The target is a MerR family transcriptional regulator from Paracoccaceae.

Target sequence: MTEYFTESQTIAAVIGLSKARLAAFLNADLITSTPSVQGATFRPVDLSRLALLCDLADNFDLDGDALGVVIGLIDQLHTARFHLFAMAEAIEAEPPDLRQRVGARFVGILAV

Starting nanobody (VHH), numbered sequentially: EVQLVESGGGLVQAGGSLRLSCVASGIRLEFFLNAWYRQPPGNERDWVATIDDYTTVYADSVKGRFTVSRDNAKNTLYLQMNSLEPEDTATYYCWDDDDDIWGQGTLVTVSS

The two are predicted to dock like this:
């Protein structure tokens, strides 16, 4: 069950978030709301995203363009890490001799 | 097969502490958003806290008393509950955003 939060609930839950700041993030396409009959709503993942945006803006004094670059890099890093995990899981499902050969090749590539 | 298994619930006196654990198998928690929810007796399931790699977010009712964390090496989500109140009595569920996966729940009873 995915819970949705109203704009006011979201602002209350996220340290450093204001109505003005949320509007700025929405306008910069840094966050996307979910429409409802009661207005814009936000999922748990959106609360986490907003918390990260506020943290970055406050700790590093980043403007909207810089925030977009950093968030994009974080997203790319997350995707890369997940793909590496998926590859490792696929290899782990193989017999030990294949795992050992792949591991040896991986180490050899890194030494170049 | 993906499973989430909660443990650590029990009976505790008001003012006491408990630490809940949620062990995942078949999925790596570190790549997804995780949360704790609770269902007080006779009531709807309420959101408690959300965690990902970057942020934690808490419901107002538990801020300062509860801490969510995860140990990626053990593939385990934790909820440290301090200064427990009778109103915290509920079945606590862990949740993973990938495929909207829930655990079976662990009962926490806080006596006055």
């Amino acid at each position: 069950m995915t819970e949705y939060f109203t704009e006011s609930q979201t602002i209350a839950a996220v340290i450093g978030l204001s109505k003005a700041r949320l509007a700025a993030f929405l306008n910069a396409d840094l966050i996307t709301s979910t429409p409802s009959v009661q207005g814009a709503t936000f999922r748990p993942v959106d609360l986490s995203r907003l918390a990260l945006l506020c943290d970055l803006a406050d700790n590093f004094d980043l403007d909207g363009d810089a925030l977009g670059v950093v968030i994009g890099l974080i997203d790319q890093l997350h995707t890369a890490r997940f793909h590496l995990f998926a590859m490792a899981e696929a290899i782990e499902a193989e017999p030990p001799d294949l795992r050992q050969r792949v591991g040896a090749r991986f180490v050899g590539i890194l030494a170049v | 097969e993906v499973q989430l298994v909660e443990s650590g619930g029990g009976l505790v006196q008001a003012g006491g502490s408990l630490r809940l654990s949620c062990v995942a198998s078949g999925i790596r928690l570190e790549f997804f958003l995780n949360a704790w929810y609770r269902q007080p007796p006779g009531n709807e399931r309420d959101w408690v806290a959300t965690i990902d790699d970057y942020t934690t977010v808490y419901a107002d009712s538990v801020k300062g008393r509860f801490t969510v964390s995860r140990d990626n090496a053990k593939n385990t989500l934790y909820l440290q509950m301090n200064s427990l109140e009778p109103e915290d009595t509920a079945t606590y569920y862990c949740w993973d955003d990938d495929d909207d996966i829930w655990g079976q729940g662990t009962l926490v009873t806080v006596s006055s």

All structures and effects described here are computed, not measured by experiment.

The first mutant carries L33F in CDR1, where the binder's Leu33 rests against target Pro44 and Val45. After L33F, the predicted affinity for the target is lower, and the starting sequence remains the working design. The complex cannot be modelled reliably, so crowding by the larger ring is only a possible cause.

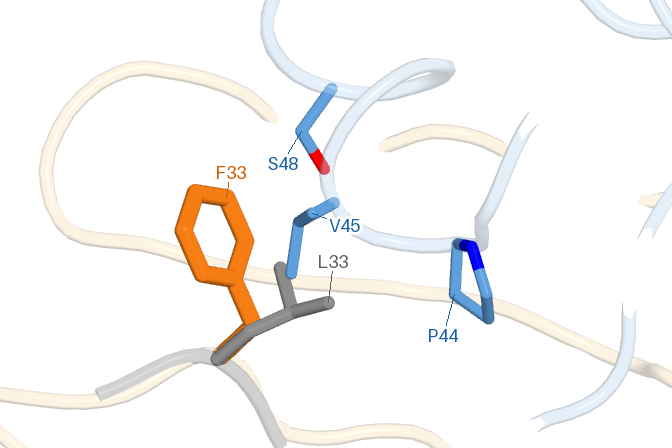
L33F near target Pro44, Val45 and Ser48, with the old side chain in gray, the new one in orange and target residues in blue. Throughout, dashed lines are the polar contacts of just the one model drawn; a bond that most other predictions lack is treated as absent in the text.

D53Q replaces a CDR2 aspartate that forms a salt bridge with target Arg81. In this variant, predicted recognition of the target is poorer than in the working design, so Asp53 stays. No dependable binding geometry emerges, but a neutral amide cannot form the ion pair, which may account for the loss.

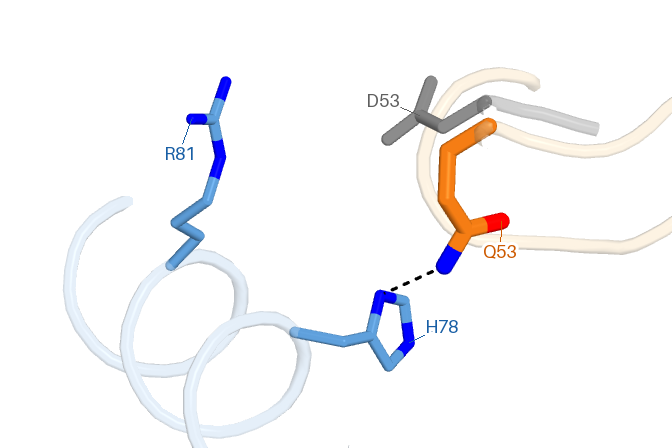
D53Q with target His78 and Arg81.

D99S alters a CDR3 aspartate that has no lasting contact with the target. Versus the working design, this variant is predicted to be a much stronger binder, and D99S is carried forward. Ser99 makes no lasting contact either, so direct interactions do not explain the gain. Removing one charge from a run of aspartates may ease repulsion or change the shape of the loop.

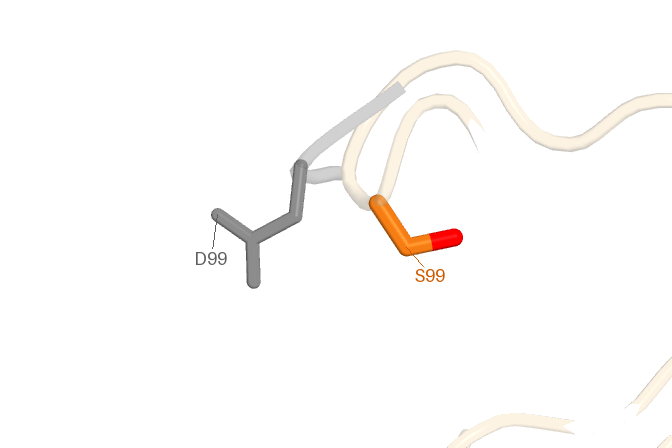
D99S, with no target residue near enough to be drawn.

R28I changes a CDR1 arginine that lies against target Phe85. With R28I, the modelled association with the target seems to improve, and the substitution joins the working design. Ile28 still meets Phe85, while target His78 gains further contact with binder Phe31 and a hydrogen bond with binder Asp53. A compact nonpolar side chain probably suits the aromatic surface better than a flexible, charged one.

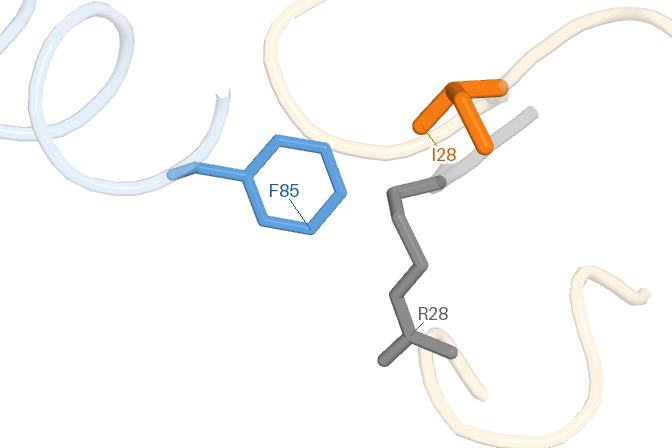
R28I beside target Phe85.

F31V shortens a CDR1 residue that contacts target His78, Arg81, Phe82 and Phe85 and hydrogen bonds to His78 through its backbone. The variant shows far poorer predicted binding, and Phe31 is retained. The mutant cannot be placed on the target with any certainty. Valine is probably too small to span these residues, which line one face of a helix.

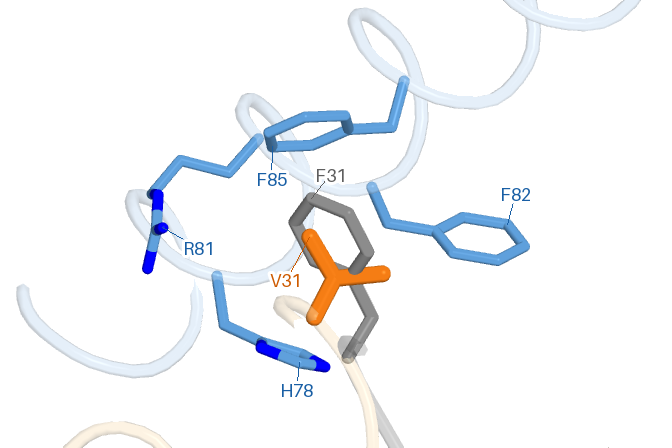
F31V with target His78, Arg81, Phe82 and Phe85.

The binder is next changed by T50L, at a CDR2 threonine that only grazes target Pro44. What follows is a predicted enhancement of binding, and Leu50 is adopted. The leucine sits against target Pro44 and Leu47, while binder Trp47 loses its contact with Leu47 and binder Thr55 gives up a hydrogen bond to target Ser48. Better filling of this nonpolar patch appears to outweigh those losses.

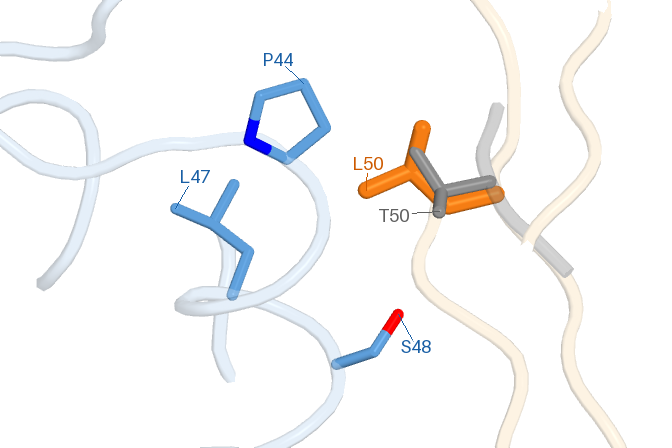
T50L with target Pro44, Leu47 and Ser48.

F32H exchanges the CDR1 ring that contacts target Phe82. After F32H, the computed affinity is lower, and the substitution is dropped. His32 has no persistent partner on the target, and target His78 loses its hydrogen bonds with binder Asp53 and the Phe31 backbone. The smaller, more polar ring may be a worse match for Phe82 and may unsettle the neighboring residues.

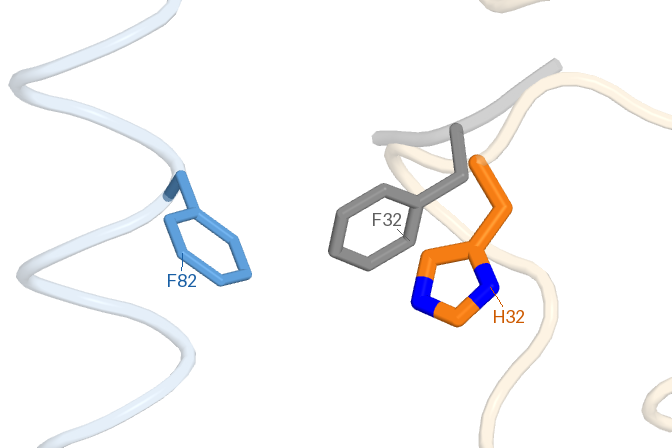
F32H beside target Phe82.

D98H replaces a CDR3 aspartate with no stable target contact. In this variant, predicted recognition is about equal to that of the working design, which keeps Asp98. His98 also fails to engage the target. Since this substitution removes a negative charge too, the earlier gain from D99S probably reflects more than net charge.

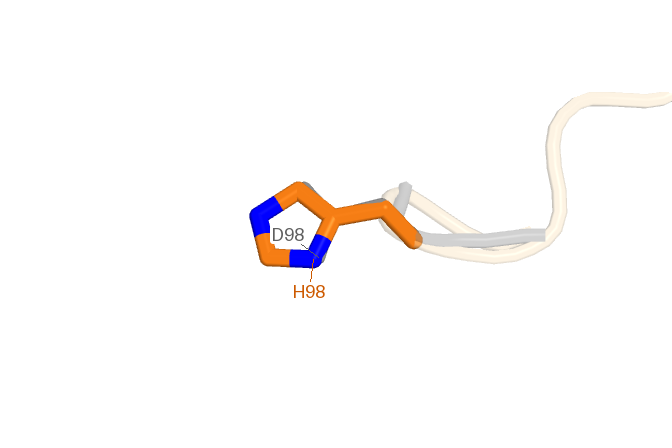
D98H, with no target residue within drawing range.

T55A trims a CDR2 threonine that hydrogen bonds to the backbone of target Ser48 and contacts target Ala51 and Leu52. Versus the working design, the variant is predicted to be about as good a binder, and Thr55 stays. Ala55 only brushes Ser48 and Ala51, but binder Asp52 gains a hydrogen bond to Ser48, which may compensate for the missing hydroxyl.

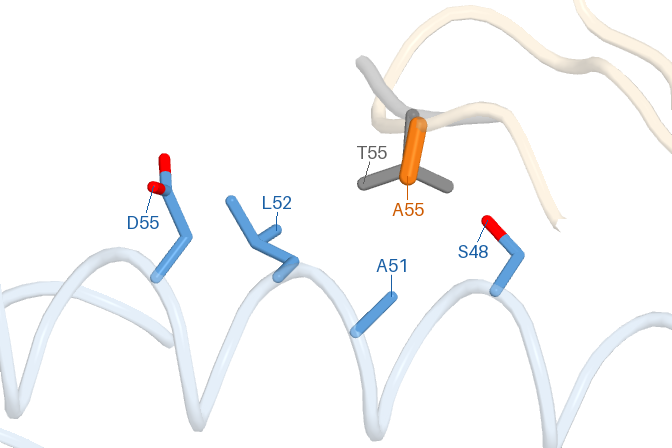
T55A with target Ser48, Ala51, Leu52 and Asp55.

D97E lengthens a CDR3 side chain that just reaches target Val45. With D97E, the modelled association seems to hold, and the working design is unchanged. Glu97 makes fuller contact with Val45, presumably through its extra methylene, but an acidic side chain may have little to gain from a nonpolar neighbor.

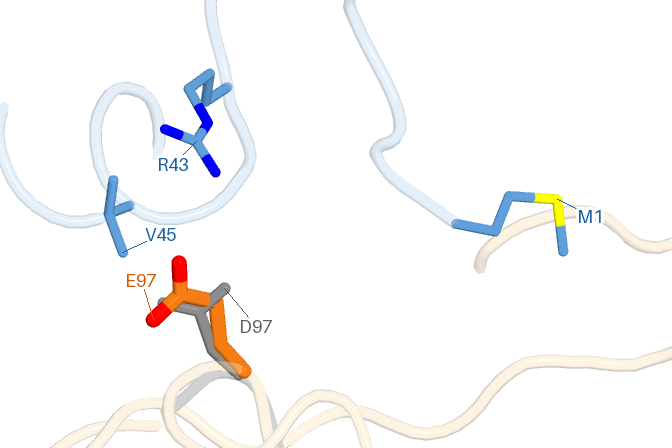
D97E with target Met1, Arg43 and Val45.

F31V is now made in the working design that includes Leu50, where binder Phe31 still contacts target His78, Arg81, Phe82 and Phe85. The variant shows much poorer computed binding and is set aside. Val31 keeps the backbone hydrogen bond and touches Arg81 and Phe85, as binder Glu30 now also does, but its side chain misses His78 and Phe82. Binder Asp53 and Tyr54 lose their hold on His78 as well, suggesting that the phenyl ring organizes the interactions around it.

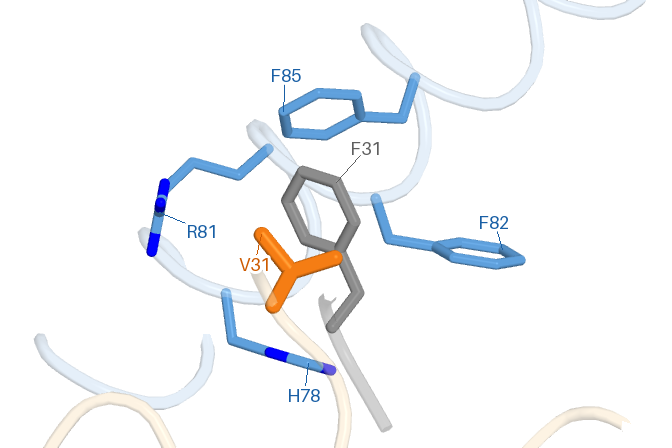
F31V among target His78, Arg81, Phe82 and Phe85.

The binder is then changed by F31L, which puts leucine in place of the same ring spanning target His78 to Phe85. The predicted result is impaired binding, and Phe31 remains. Leu31 reaches only Arg81 and Phe85 and lacks the backbone hydrogen bond. Binder Asp53 and Tyr54 again release His78, although binder Asp52 and Thr55 gain hydrogen bonds to target Ser48. The penalty is smaller than with valine, perhaps because leucine restores more of the nonpolar bulk.

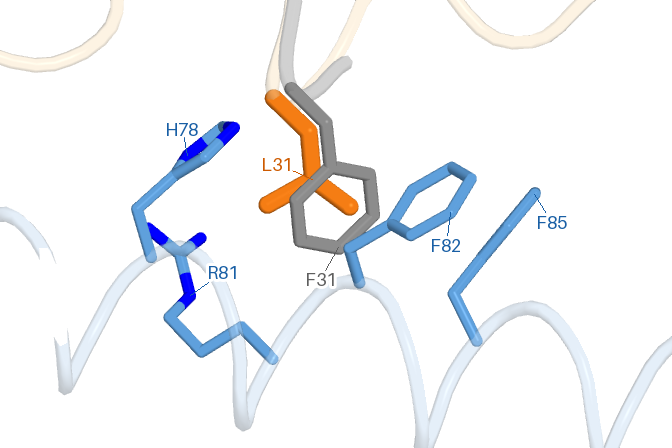
F31L with target His78, Arg81, Phe82 and Phe85.

L50Y introduces an aromatic ring where the CDR2 leucine meets target Pro44 and Leu47. After L50Y, the predicted affinity is about the same, and Leu50 is kept. Tyr50 holds Pro44 and trades Leu47 for target Phe5, while binder Lys63 loses its hydrogen bonds to the backbone of target Ala12 and Ala13. The patch appears to accept either large side chain, with gains and losses roughly cancelling.

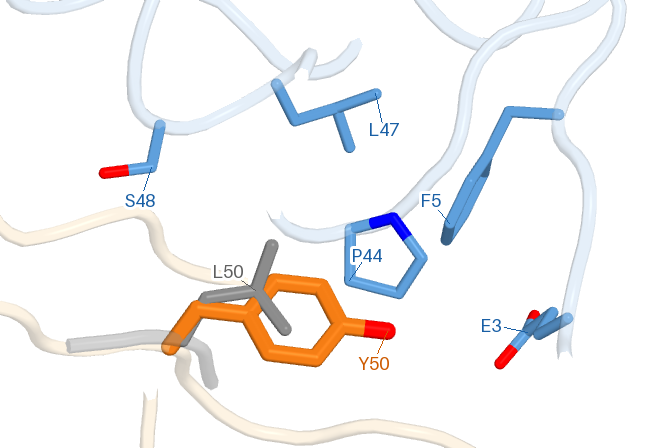
L50Y with target Glu3, Phe5, Pro44, Leu47 and Ser48.

F32Y adds a hydroxyl to the CDR1 ring that lies against target Phe82. In this variant, computed recognition roughly matches that of the working design, which retains Phe32. Tyr32 touches Phe82 only lightly, but the hydrogen bonds to target His78 survive. Taken with F32H, this suggests that a six-membered aromatic ring helps partly by supporting the loop.

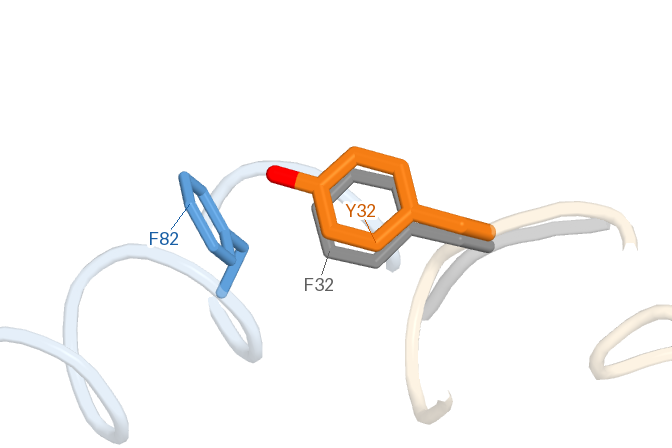
F32Y beside target Phe82.

L33Q places an amide where the CDR1 leucine contacts target Pro44 and Val45. Versus the working design, the variant is expected to be a far weaker binder, and it is not carried forward. Gln33 keeps both contacts and adds hydrogen bonds to target Ser48 and the Pro44 backbone, and binder Asp60 now meets target Ala12. These contacts do not explain the loss, though the new bonds may fail to repay the cost of removing water from the amide.

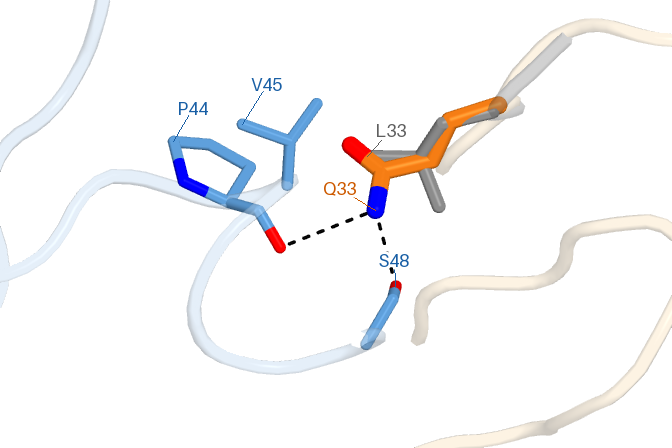
L33Q with target Pro44, Val45 and Ser48.

L33I swaps the same leucine, next to target Pro44 and Val45, for its isomer. With L33I, the modelled association seems to deteriorate sharply, and Leu33 stays. Ile33 touches the same residues, and binder Asp52 gains a hydrogen bond to target Ser48, so the contacts again offer no explanation. Because phenylalanine, glutamine and isoleucine all fare worse, the site probably depends on the shape of leucine as well as its nonpolar character.

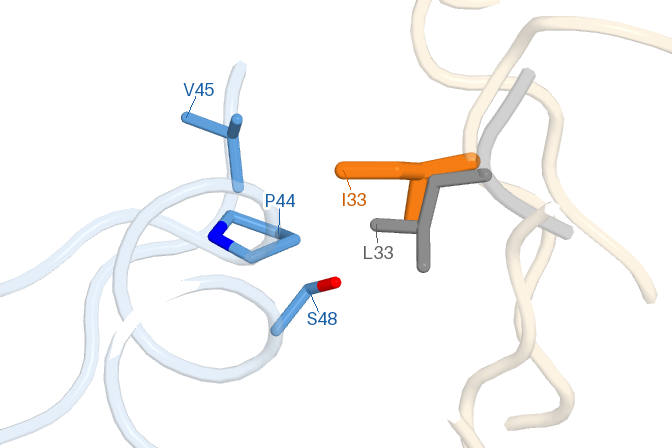
L33I with target Pro44, Val45 and Ser48.

F31H puts an imidazole in place of the CDR1 phenyl ring that contacts target His78, Arg81, Phe82 and Phe85. The variant shows far poorer predicted binding and is discarded. His31 retains only a glancing contact with His78, which also loses its interactions with binder Asp53 and Tyr54. Aromaticity alone appears insufficient, and all the replacements tried here point to a need for a large nonpolar ring.

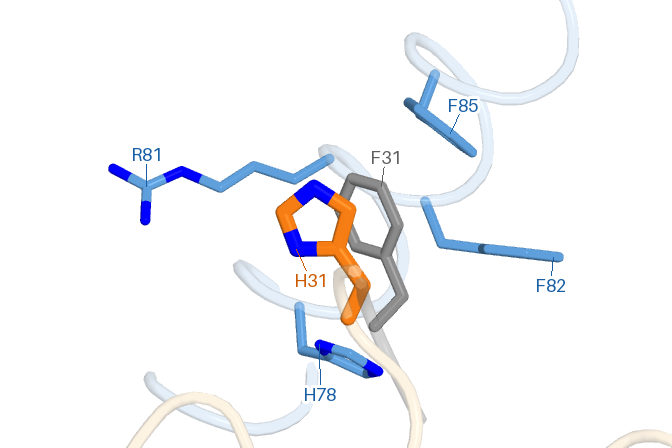
F31H with target His78, Arg81, Phe82 and Phe85.

The binder is changed by Y58Q, at a CDR2 tyrosine in marginal contact with target Ala13. No net effect on binding is predicted, and Tyr58 remains. Gln58 is equally peripheral. Binder Trp47 regains target Leu47, and binder Leu50 and Asp52 engage target Ser48, while binder Asp100 loses its hydrogen bond to the backbone of target Met1. These shifts may offset one another.

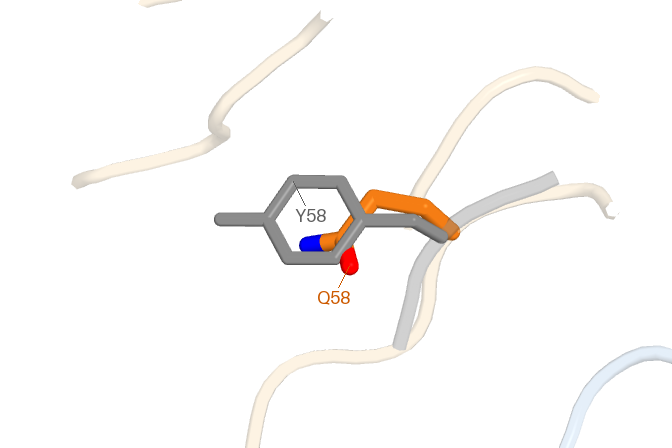
Y58Q, with no target residue close enough to be shown.

The best design overall combines R28I, T50L and D99S. It is predicted to bind far better than the starting nanobody, and its interface is modelled with confidence.

Final sequence: EVQLVESGGGLVQAGGSLRLSCVASGIILEFFLNAWYRQPPGNERDWVALIDDYTTVYADSVKGRFTVSRDNAKNTLYLQMNSLEPEDTATYYCWDDDSDIWGQGTLVTVSS

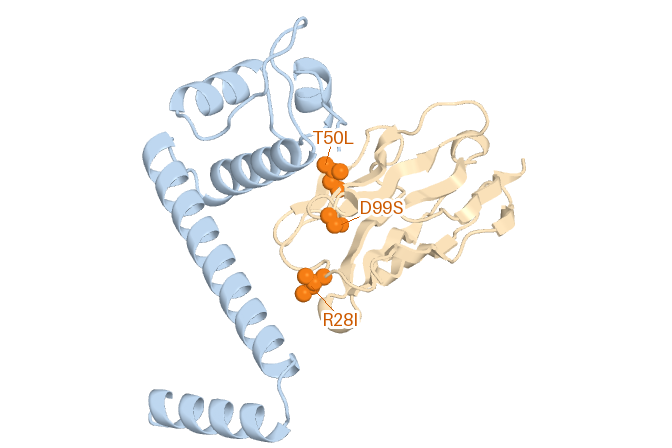
The final complex, with the target in pale blue, the binder in pale orange and the side chains of R28I, T50L and D99S as orange spheres.

The predictions favor a binder that covers two largely nonpolar patches on this target. The helix face bearing His78, Arg81, Phe82 and Phe85 is best served by phenylalanine at binder position 31, flanked by isoleucine at 28 and phenylalanine or tyrosine at 32. Polar interactions surround this core in the final model, where binder Glu30 pairs with target Arg81 and binder Asp53 and Tyr54 hydrogen bond to target His78. The patch around target Pro44, Val45 and Leu47 favors leucine at binder position 33 and a bulky side chain, leucine or tyrosine, at 50. Away from direct contact, serine is strongly preferred to aspartate at binder position 99, for reasons that remain uncertain.

Binder positions 55, 58, 97 and 98 tolerate the substitutions tried but gain nothing from them. The predictions disfavor smaller or more polar side chains at 31, histidine at 32, glutamine in place of Asp53, and every tested replacement of Leu33, even one that keeps its size or adds hydrogen bonds.